# Shaping a minibinder for a Spirochaetales PTS EIIA protein

The target is a PTS EIIA type-2 domain-containing protein from Spirochaetales.

Target sequence: MINFETILKPSCAAVRVAAANKDEALEATVRLLASGGKVSDPAKLLEDIRAREKLSSTGIGEGVAVPHALCEAIPETVLAVLRLAEPVDFGAIDGSPVDLIFMMAGPRGETTLHLKLLSKLARLLHDEEFRKAARAAPDGDALARLLFERD

Starting binder sequence: RRVLEELEKRDPKGMAAFLTFYIDKDEDTGYEVHFAPVGFTDPKEAEPTSITLKQGPNETPEALLRFALKIYELLWITIKHS

In silico complex, binder last:
Amino acid sequence: MINFETILKPSCAAVRVAAANKDEALEATVRLLASGGKVSDPAKLLEDIRAREKLSSTGIGEGVAVPHALCEAIPETVLAVLRLAEPVDFGAIDGSPVDLIFMMAGPRGETTLHLKLLSKLARLLHDEEFRKAARAAPDGDALARLLFERD
Amino acid sequence: RRVLEELEKRDPKGMAAFLTFYIDKDEDTGYEVHFAPVGFTDPKEAEPTSITLKQGPNETPEALLRFALKIYELLWITIKHS
Repeated sequence: MINFETILKPSCAAVRVAAANKDEALEATVRLLASGGKVSDPAKLLEDIRAREKLSSTGIGEGVAVPHALCEAIPETVLAVLRLAEPVDFGAIDGSPVDLIFMMAGPRGETTLHLKLLSKLARLLHDEEFRKAARAAPDGDALARLLFERD
Repeated sequence: RRVLEELEKRDPKGMAAFLTFYIDKDEDTGYEVHFAPVGFTDPKEAEPTSITLKQGPNETPEALLRFALKIYELLWITIKHS
């Protein structure tokens, strides 16, 4: 069984991150994810994230986005969690600007695991109390702990 | 029952071929949306890939459906491009 604690390093969670727009937010989130040491080619990951995002926005509403990709540069599934200092337009389904970003990347060939984790994230992000807690988290460690507690 | 037919109107032709989902009304919690990949019968993976989204206390049925359809779309795109 794969839990959030397995795929999210606390160092890959951050709050009050500056970004002027969607592109900058994706770039900042890729840098955060890469800081965990399991992204061999961050430029390729960013390319794959952008390509996936062009198919359909991952802004799922209520200020939350889940950018994700299956990428050759990713040897194992990893997650980064980030709260922006100011929300940005993401083309979200409900028109709300996004300030909470959950980026997940995994190797090609692990589609089933990717689906399981996206489904688990979706259920968590649907919970209004979780979103409130994430917005109140004082730092990245606290934000990561919120996910671990919901495992 | 007829929930799949209503969702089919909002589902681009072909998404339902890979994922199933349906809506039930739960006596205690309101509406629930259940979905899992079609043909996902591997014993190791069958149960963990299904999810249930329960209507929140401040959530309209329409908002729940909108969220569920968006999640359905995200999962479908992952399957289609994997």

Every structure and every effect on binding described here is computed rather than measured.

## The binder's sheet and the end of its helix

The binder's E8, in its first strand, has no lasting contact with the target. Does E8R bring a gain, a loss or no change? No change is predicted, and the starting design stays. The arginine finds no steady partner either, which may be why reversing the charge matters so little.

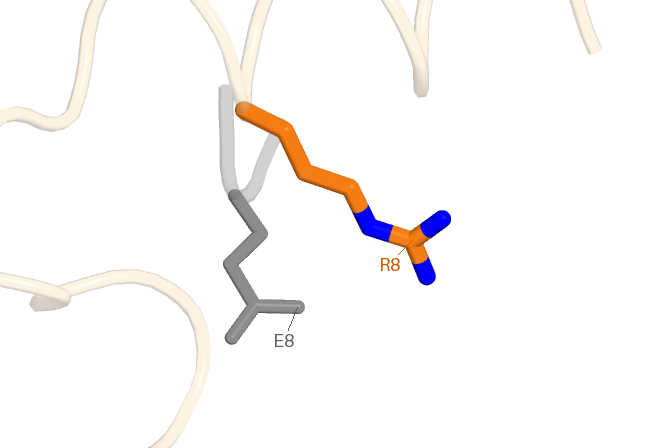
E8R, with the old side chain gray and the new one orange; target residues, blue in other close-ups, are too distant to appear. These views use one predicted model apiece and draw its polar contacts as dashes; a bond that most other predictions lack is treated as absent in the text.

The next mutant combines E6R and P37V, at strand positions without steady target contacts, with T78V and H81N in the helix, where T78 rests on the target's L115 and H81 on its L55. Is it worse at binding than the starting design? No, it is predicted to be better, and all four replacements carry forward. V37 now meets the target's L115, and V78 lies against its H114 and L115. N81 only grazes the target's L55 and R108, while R6 has no steady partner. More nonpolar surface around L115 may help, but no single replacement can take the credit.

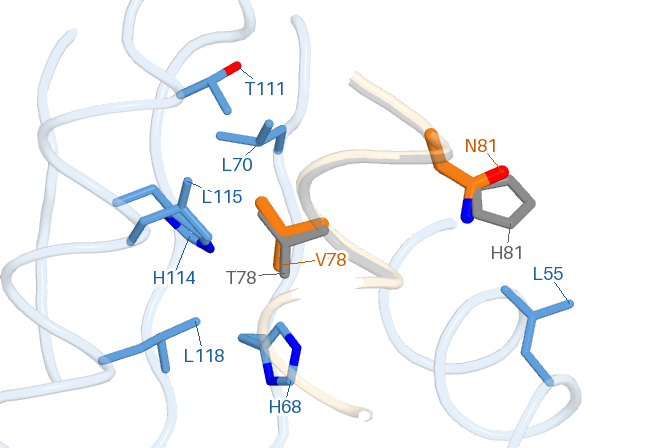
T78V and H81N, with target residues including L55, H114 and L115.

The binder's helical L75 also leans on the target's L115. Would you rate L75N as positive, negative or null for affinity? Negative, by prediction, so leucine stays. Asparagine still reaches L115, and the binder's I51 and F67 gain contacts with the target's R123 and A122, respectively. A polar amide is probably a poor substitute for leucine in this greasy spot.

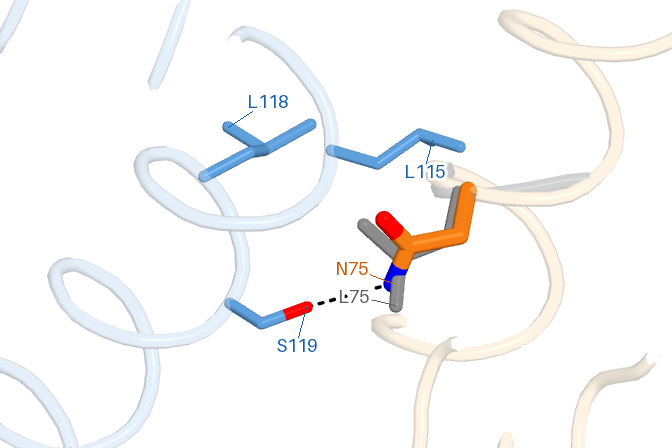
L75N beside the target's L115, L118 and S119.

## The edges of the interface

T49, in the binder's fourth strand, lies against the target's K116. What does T49Q do to the strength of the complex? Nothing notable in the model, and it is not kept. Glutamine touches the same lysine, so one neutral polar side chain seems to serve as well as the other.

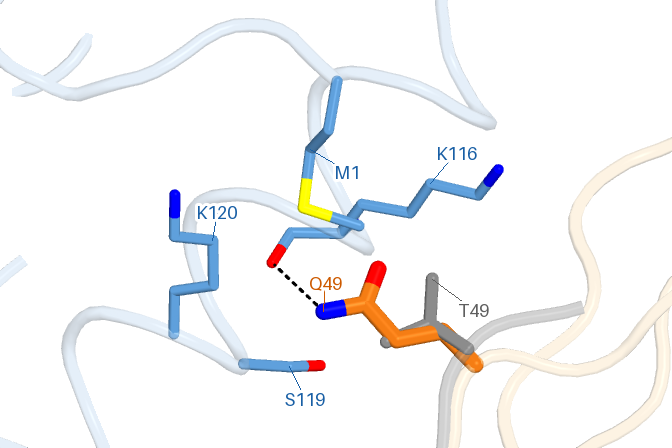
T49Q near the target's M1, K116, S119 and K120.

The binder's helical I77 sits against the target's R52. If the I77M mutant were made, would it lose grip on the target? No, its predicted grip stays about the same, and isoleucine remains. Methionine reaches the target's L55 as well as R52, but the hydrogen bond from the binder's E73 to the target's S56 disappears. These changes may cancel, or both may be minor.

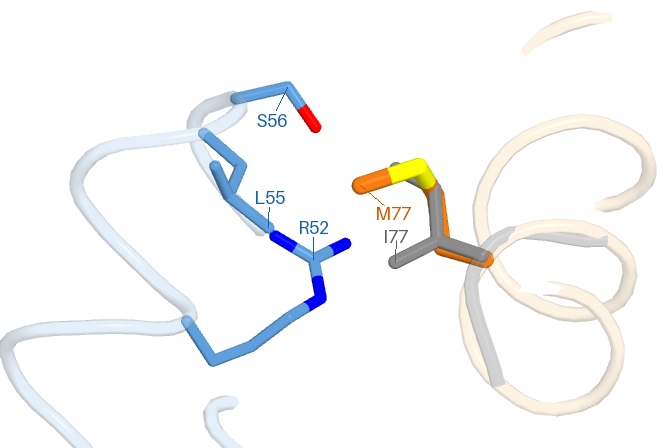
I77M with the target's R52, L55 and S56.

Earlier in the binder's helix, R66 rests on I93 in a target loop. Would R66I be a gain or a loss for binding? Neither, according to the prediction, so arginine stays. The shorter isoleucine hardly reaches I93, suggesting that this contact contributes little.

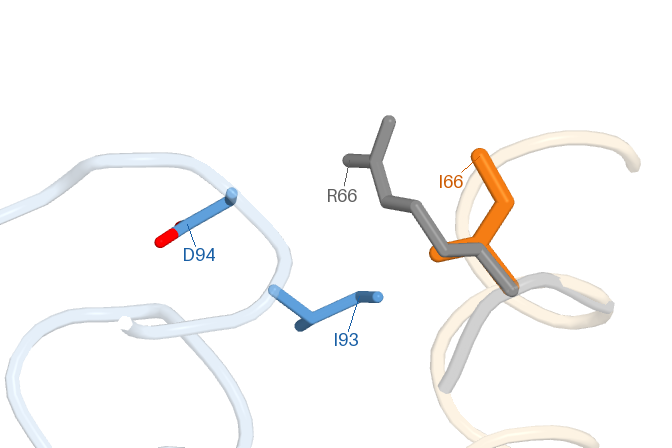
R66I beside the target's I93 and D94.

I51, in the binder's fourth strand, touches S119 on a target helix. Gain, loss or no change from I51Y? No real change is computed, and it is set aside. Tyrosine spreads across the target's S119, K120 and R123. The binder's F35 also reaches S119, and its T49 forms a hydrogen bond to the target's K116. A broader footprint need not mean better predicted binding.

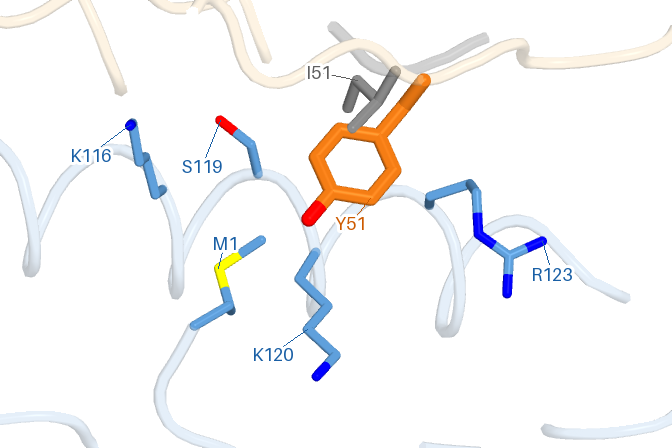
I51Y among target residues including K116, S119, K120 and R123.

## The face of the binder's helix

The binder's K70 lies along the target's I60 and I93 and donates a hydrogen bond to the backbone of its S57. Is K70L worse at binding than the best design so far? Yes, it is predicted to be worse, and lysine stays. Leucine keeps only the I60 contact. The binder's E73 and L74 also lose the target's S56 and T58, respectively, although its E45 gains a contact with the target's T112 and a salt bridge to K116. Lysine probably suits these target loops because it offers both a long nonpolar stem and a hydrogen-bonding tip.

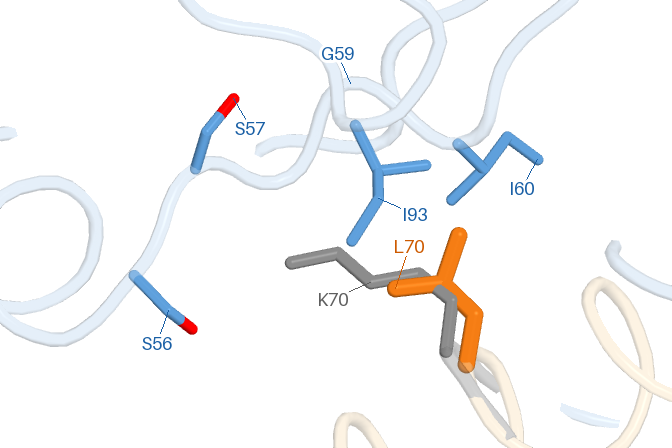
K70L with the target's S56, S57, G59, I60 and I93.

Return to the binder's L75, against the target's L115. Is L75V positive, negative or null for affinity? Most likely negative, the model says, and it is dropped. Valine still touches L115, as asparagine did. Since both fall short, being nonpolar seems insufficient: leucine's reach, or its greater readiness to form a helix, may matter too.

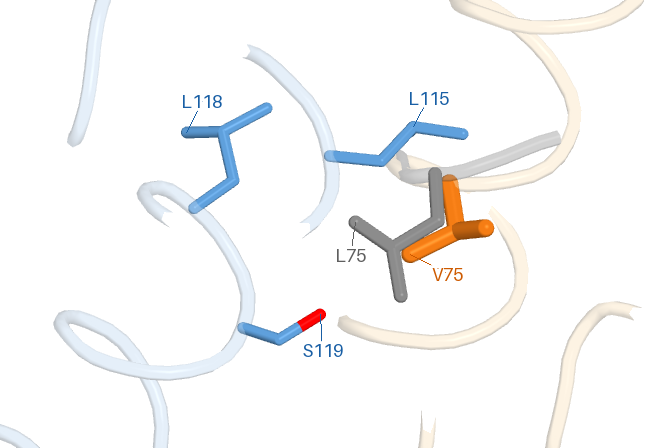
L75V beside the target's L115, L118 and S119.

Now take E47D, R66D, L74K and V78F together. The binder's loop residue E47 brushes the target's K116. In the helix, R66 touches the target's I93, L74 its T58 and H68, and V78 its H114 and L115. What does this set do to the strength of the complex? It greatly weakens it in the prediction, and none of it is kept. The mutant cannot be placed reliably on the target, so its contacts are unknown. Burying a charge at binder position 74 or crowding position 78 could be responsible, but the effects cannot be separated.

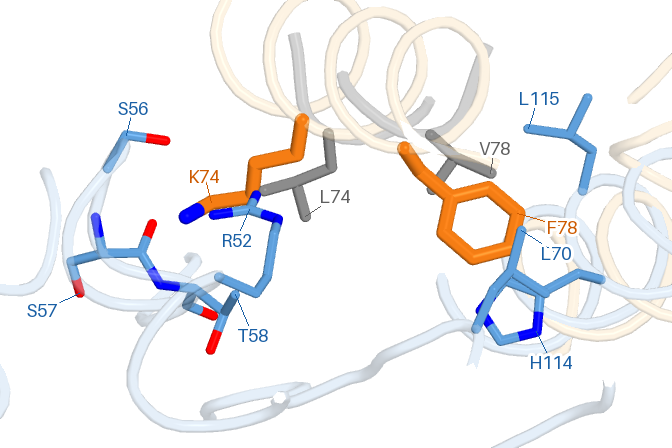
L74K and V78F laid onto the earlier design's pose, with target residues including T58, H114 and L115.

## The binder's strands and the middle of its helix

F40, in the binder's third strand, just skims the target's T112. Would an F40H mutant lose its grip? No, its modelled grip is much the same, and phenylalanine stays. Histidine settles more closely against T112, apparently too small a difference to matter.

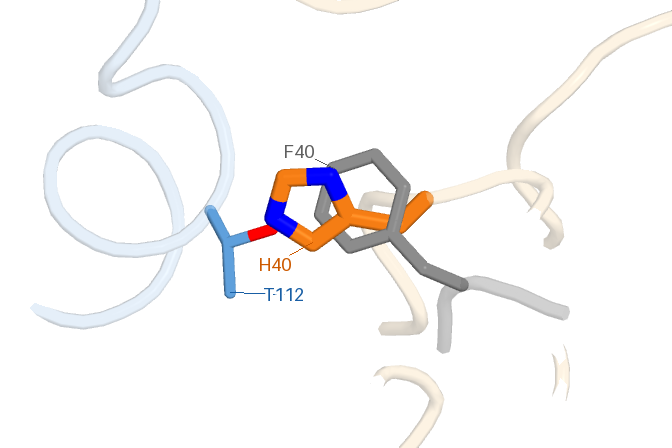
F40H next to the target's T112.

E5, in the binder's first strand, has no stable partner on the target. Would E5L be a gain or a loss for binding? A predicted gain, and it joins the best design so far. Leucine has no stable partner either, so the contacts do not explain the result. It might favor the binder's own fold.

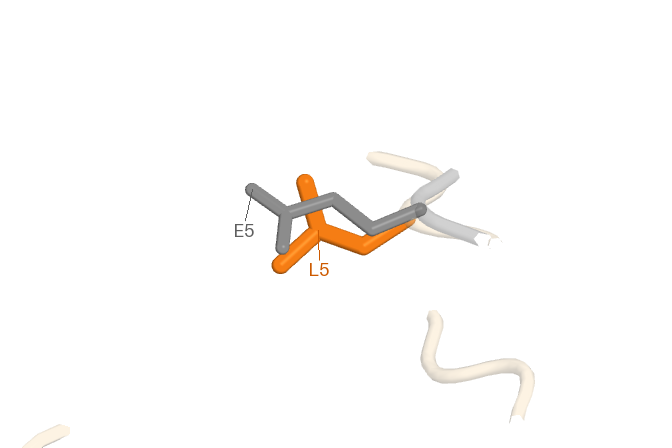
E5L, with no target residue near enough to draw.

The binder's helical F67 sits against the target's I60 and H126. Does F67T bring a gain, a loss or no change? Essentially no change is predicted, and it is not adopted. Threonine only grazes the target's I60, I93 and H126. The binder's R66 picks up the target's D94, while K70 loses a hydrogen bond to the target's S56 and I71 leaves the target's I60. The aromatic ring appears less important than its contacts suggest.

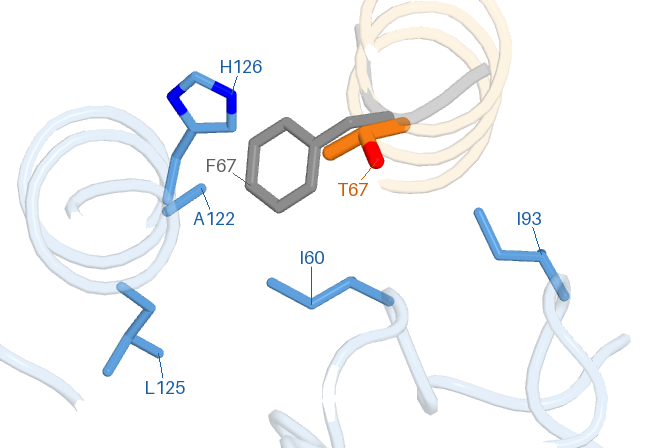
F67T among the target's I60, I93, A122, L125 and H126.

Another mutant joins F67T to the strand replacements V38L, G39L and I51H. Beforehand, V38 brushes the target's L115 and G39 its T112 and L115, while I51 rests on its S119 and R123, and F67 on its I60 and H126. Does this mutant bind worse than the best design so far? Yes, it is expected to, and it is discarded.

L38 has no steady contact, and L39 presses on the target's T112 and L115. H51 hydrogen-bonds to the target's S119 and touches its K120 and R123, while T67 keeps its contact with H126. The binder's L75 gains the target's L118 and S119, but its N58 and K70 lose hydrogen bonds to the target's E128 and S56, and its I71 leaves I60. Because F67T alone is tolerated, the cost probably comes from the strand replacements or from the combination.

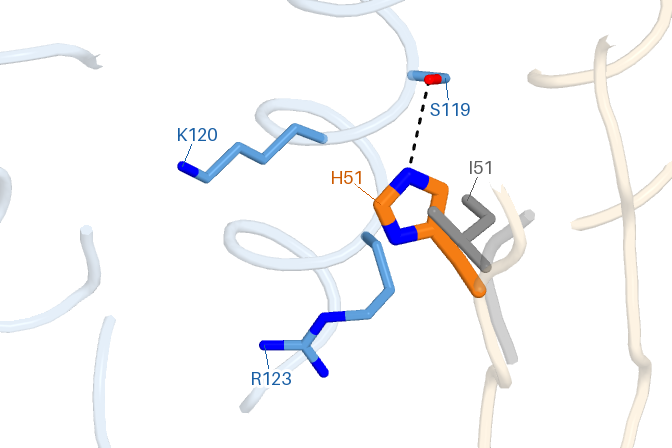
I51H with the target's S119, K120 and R123.

Consider F40Q, E47F, T52V and L74F. In the binder's sheet, F40 now touches the target's T111 and T52 skims its R123. The loop residue E47 has no steady partner, and helical L74 meets the target's T58 and H68. Is the set positive, negative or null for affinity? Null, by prediction, and it is left behind.

F74 contacts the target's T58, I60, V66 and H68. Q40 loses touch, while F47 and V52 graze the target's K116 and R123. The binder's F67 gains the target's A122, and its N81 forms a backbone hydrogen bond with the target's R108, but its V37, K70 and I71 lose their links to L115, S56 and I60, respectively. There seems to be room for a ring at position 74, though its own effect is unknown.

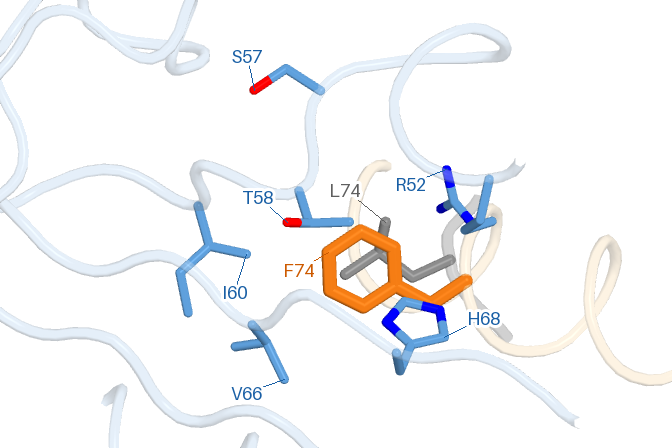
L74F among target residues including T58, I60, V66 and H68.

## The first strand and the helix tip

D11, in the binder's first strand, makes no lasting target contact. What does D11S do to the strength of the complex? It greatly strengthens it in the model, and it is carried forward. Serine makes no lasting contact either, but the interface shifts. The binder's M15 meets the target's T111, and F40 settles on the target's T112 and L115. Meanwhile the binder's V37 and I71 leave L115 and I60, and its S82 loses a hydrogen bond to T111. Serine may act indirectly, by changing how the sheet sits against the target.

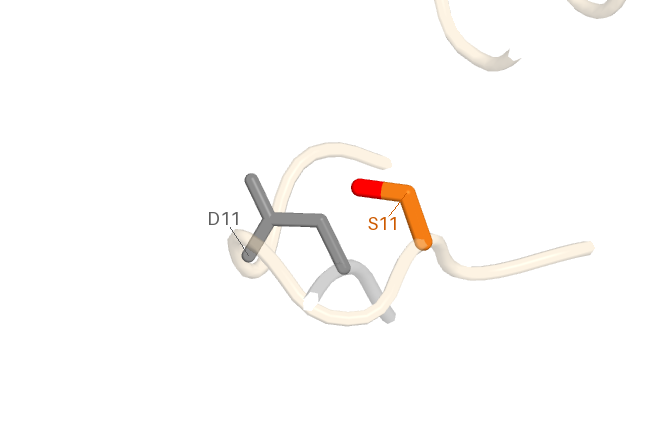
D11S, with the old binder laid onto the new pose and no target residue close enough to show.

N81, at the tip of the binder's helix, lightly touches the target's L55. If N81I were made, would it lose grip? Yes, its predicted grip loosens greatly, so asparagine stays. Isoleucine still only brushes L55, and the shifts seen with D11S reverse: the binder's M15 and F40 lose their new contacts, while its V37, I71 and S82 regain their old ones. This suggests that the seating of the sheet matters and is sensitive to the helix tip.

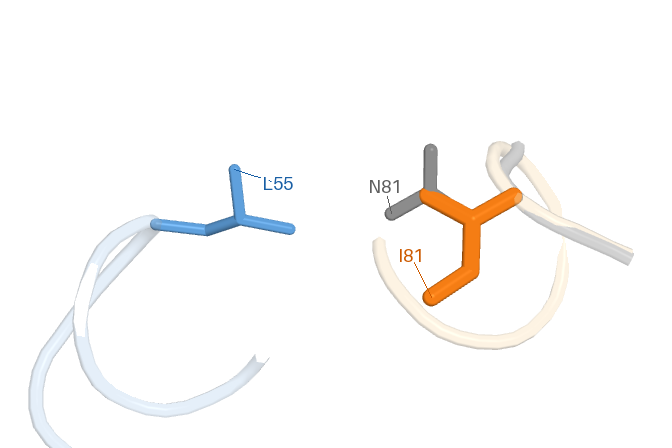
N81I beside the target's L55.

## What this target wants from a binder

The best design overall carries E5L, E6R, D11S, P37V, T78V and H81N. It is predicted to bind far better than the start, with a confidently modelled interface.

Final binder sequence: RRVLLRLEKRSPKGMAAFLTFYIDKDEDTGYEVHFAVVGFTDPKEAEPTSITLKQGPNETPEALLRFALKIYELLWIVIKNS

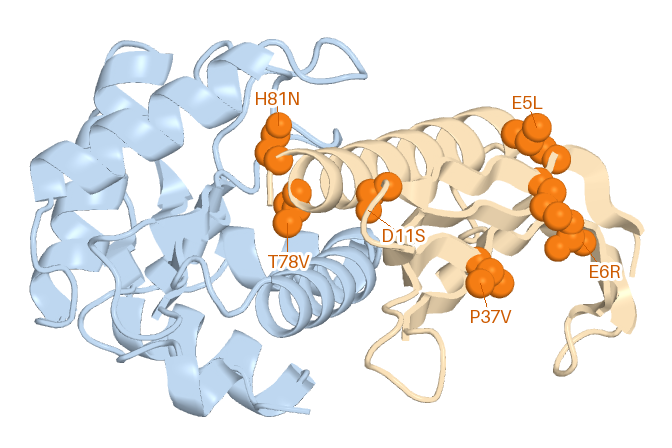
The whole final complex, with the target pale blue, the binder pale orange and side chains that differ from the start as orange spheres.

The predictions favor nonpolar cover for the target's L115, supplied by the binder's F40, L75, V78 and I79, with leucine preferred over valine or asparagine at 75. They also favor lysine at binder position 70, spanning the target's I60 and I93 and hydrogen-bonding to its S56 and S57. Beside it, a nonpolar residue at 74 covers the target's T58. The preferred arrangement puts the binder's M15 and F40 against the target's T111 and T112, and goes with serine at 11 and asparagine at 81. Leucine at 5 also helps without steady contact.

Binder positions 8, 40, 49, 51, 66, 67 and 77 each tolerate the single replacement tried, with no predicted benefit even where contacts are added. The predictions argue against shrinking L75 or making it polar, against leucine at 70 and against isoleucine at 81. They also suggest caution with a charge at 74, a bulky ring at 78 or larger residues at 38 and 39, though those appear only alongside other replacements.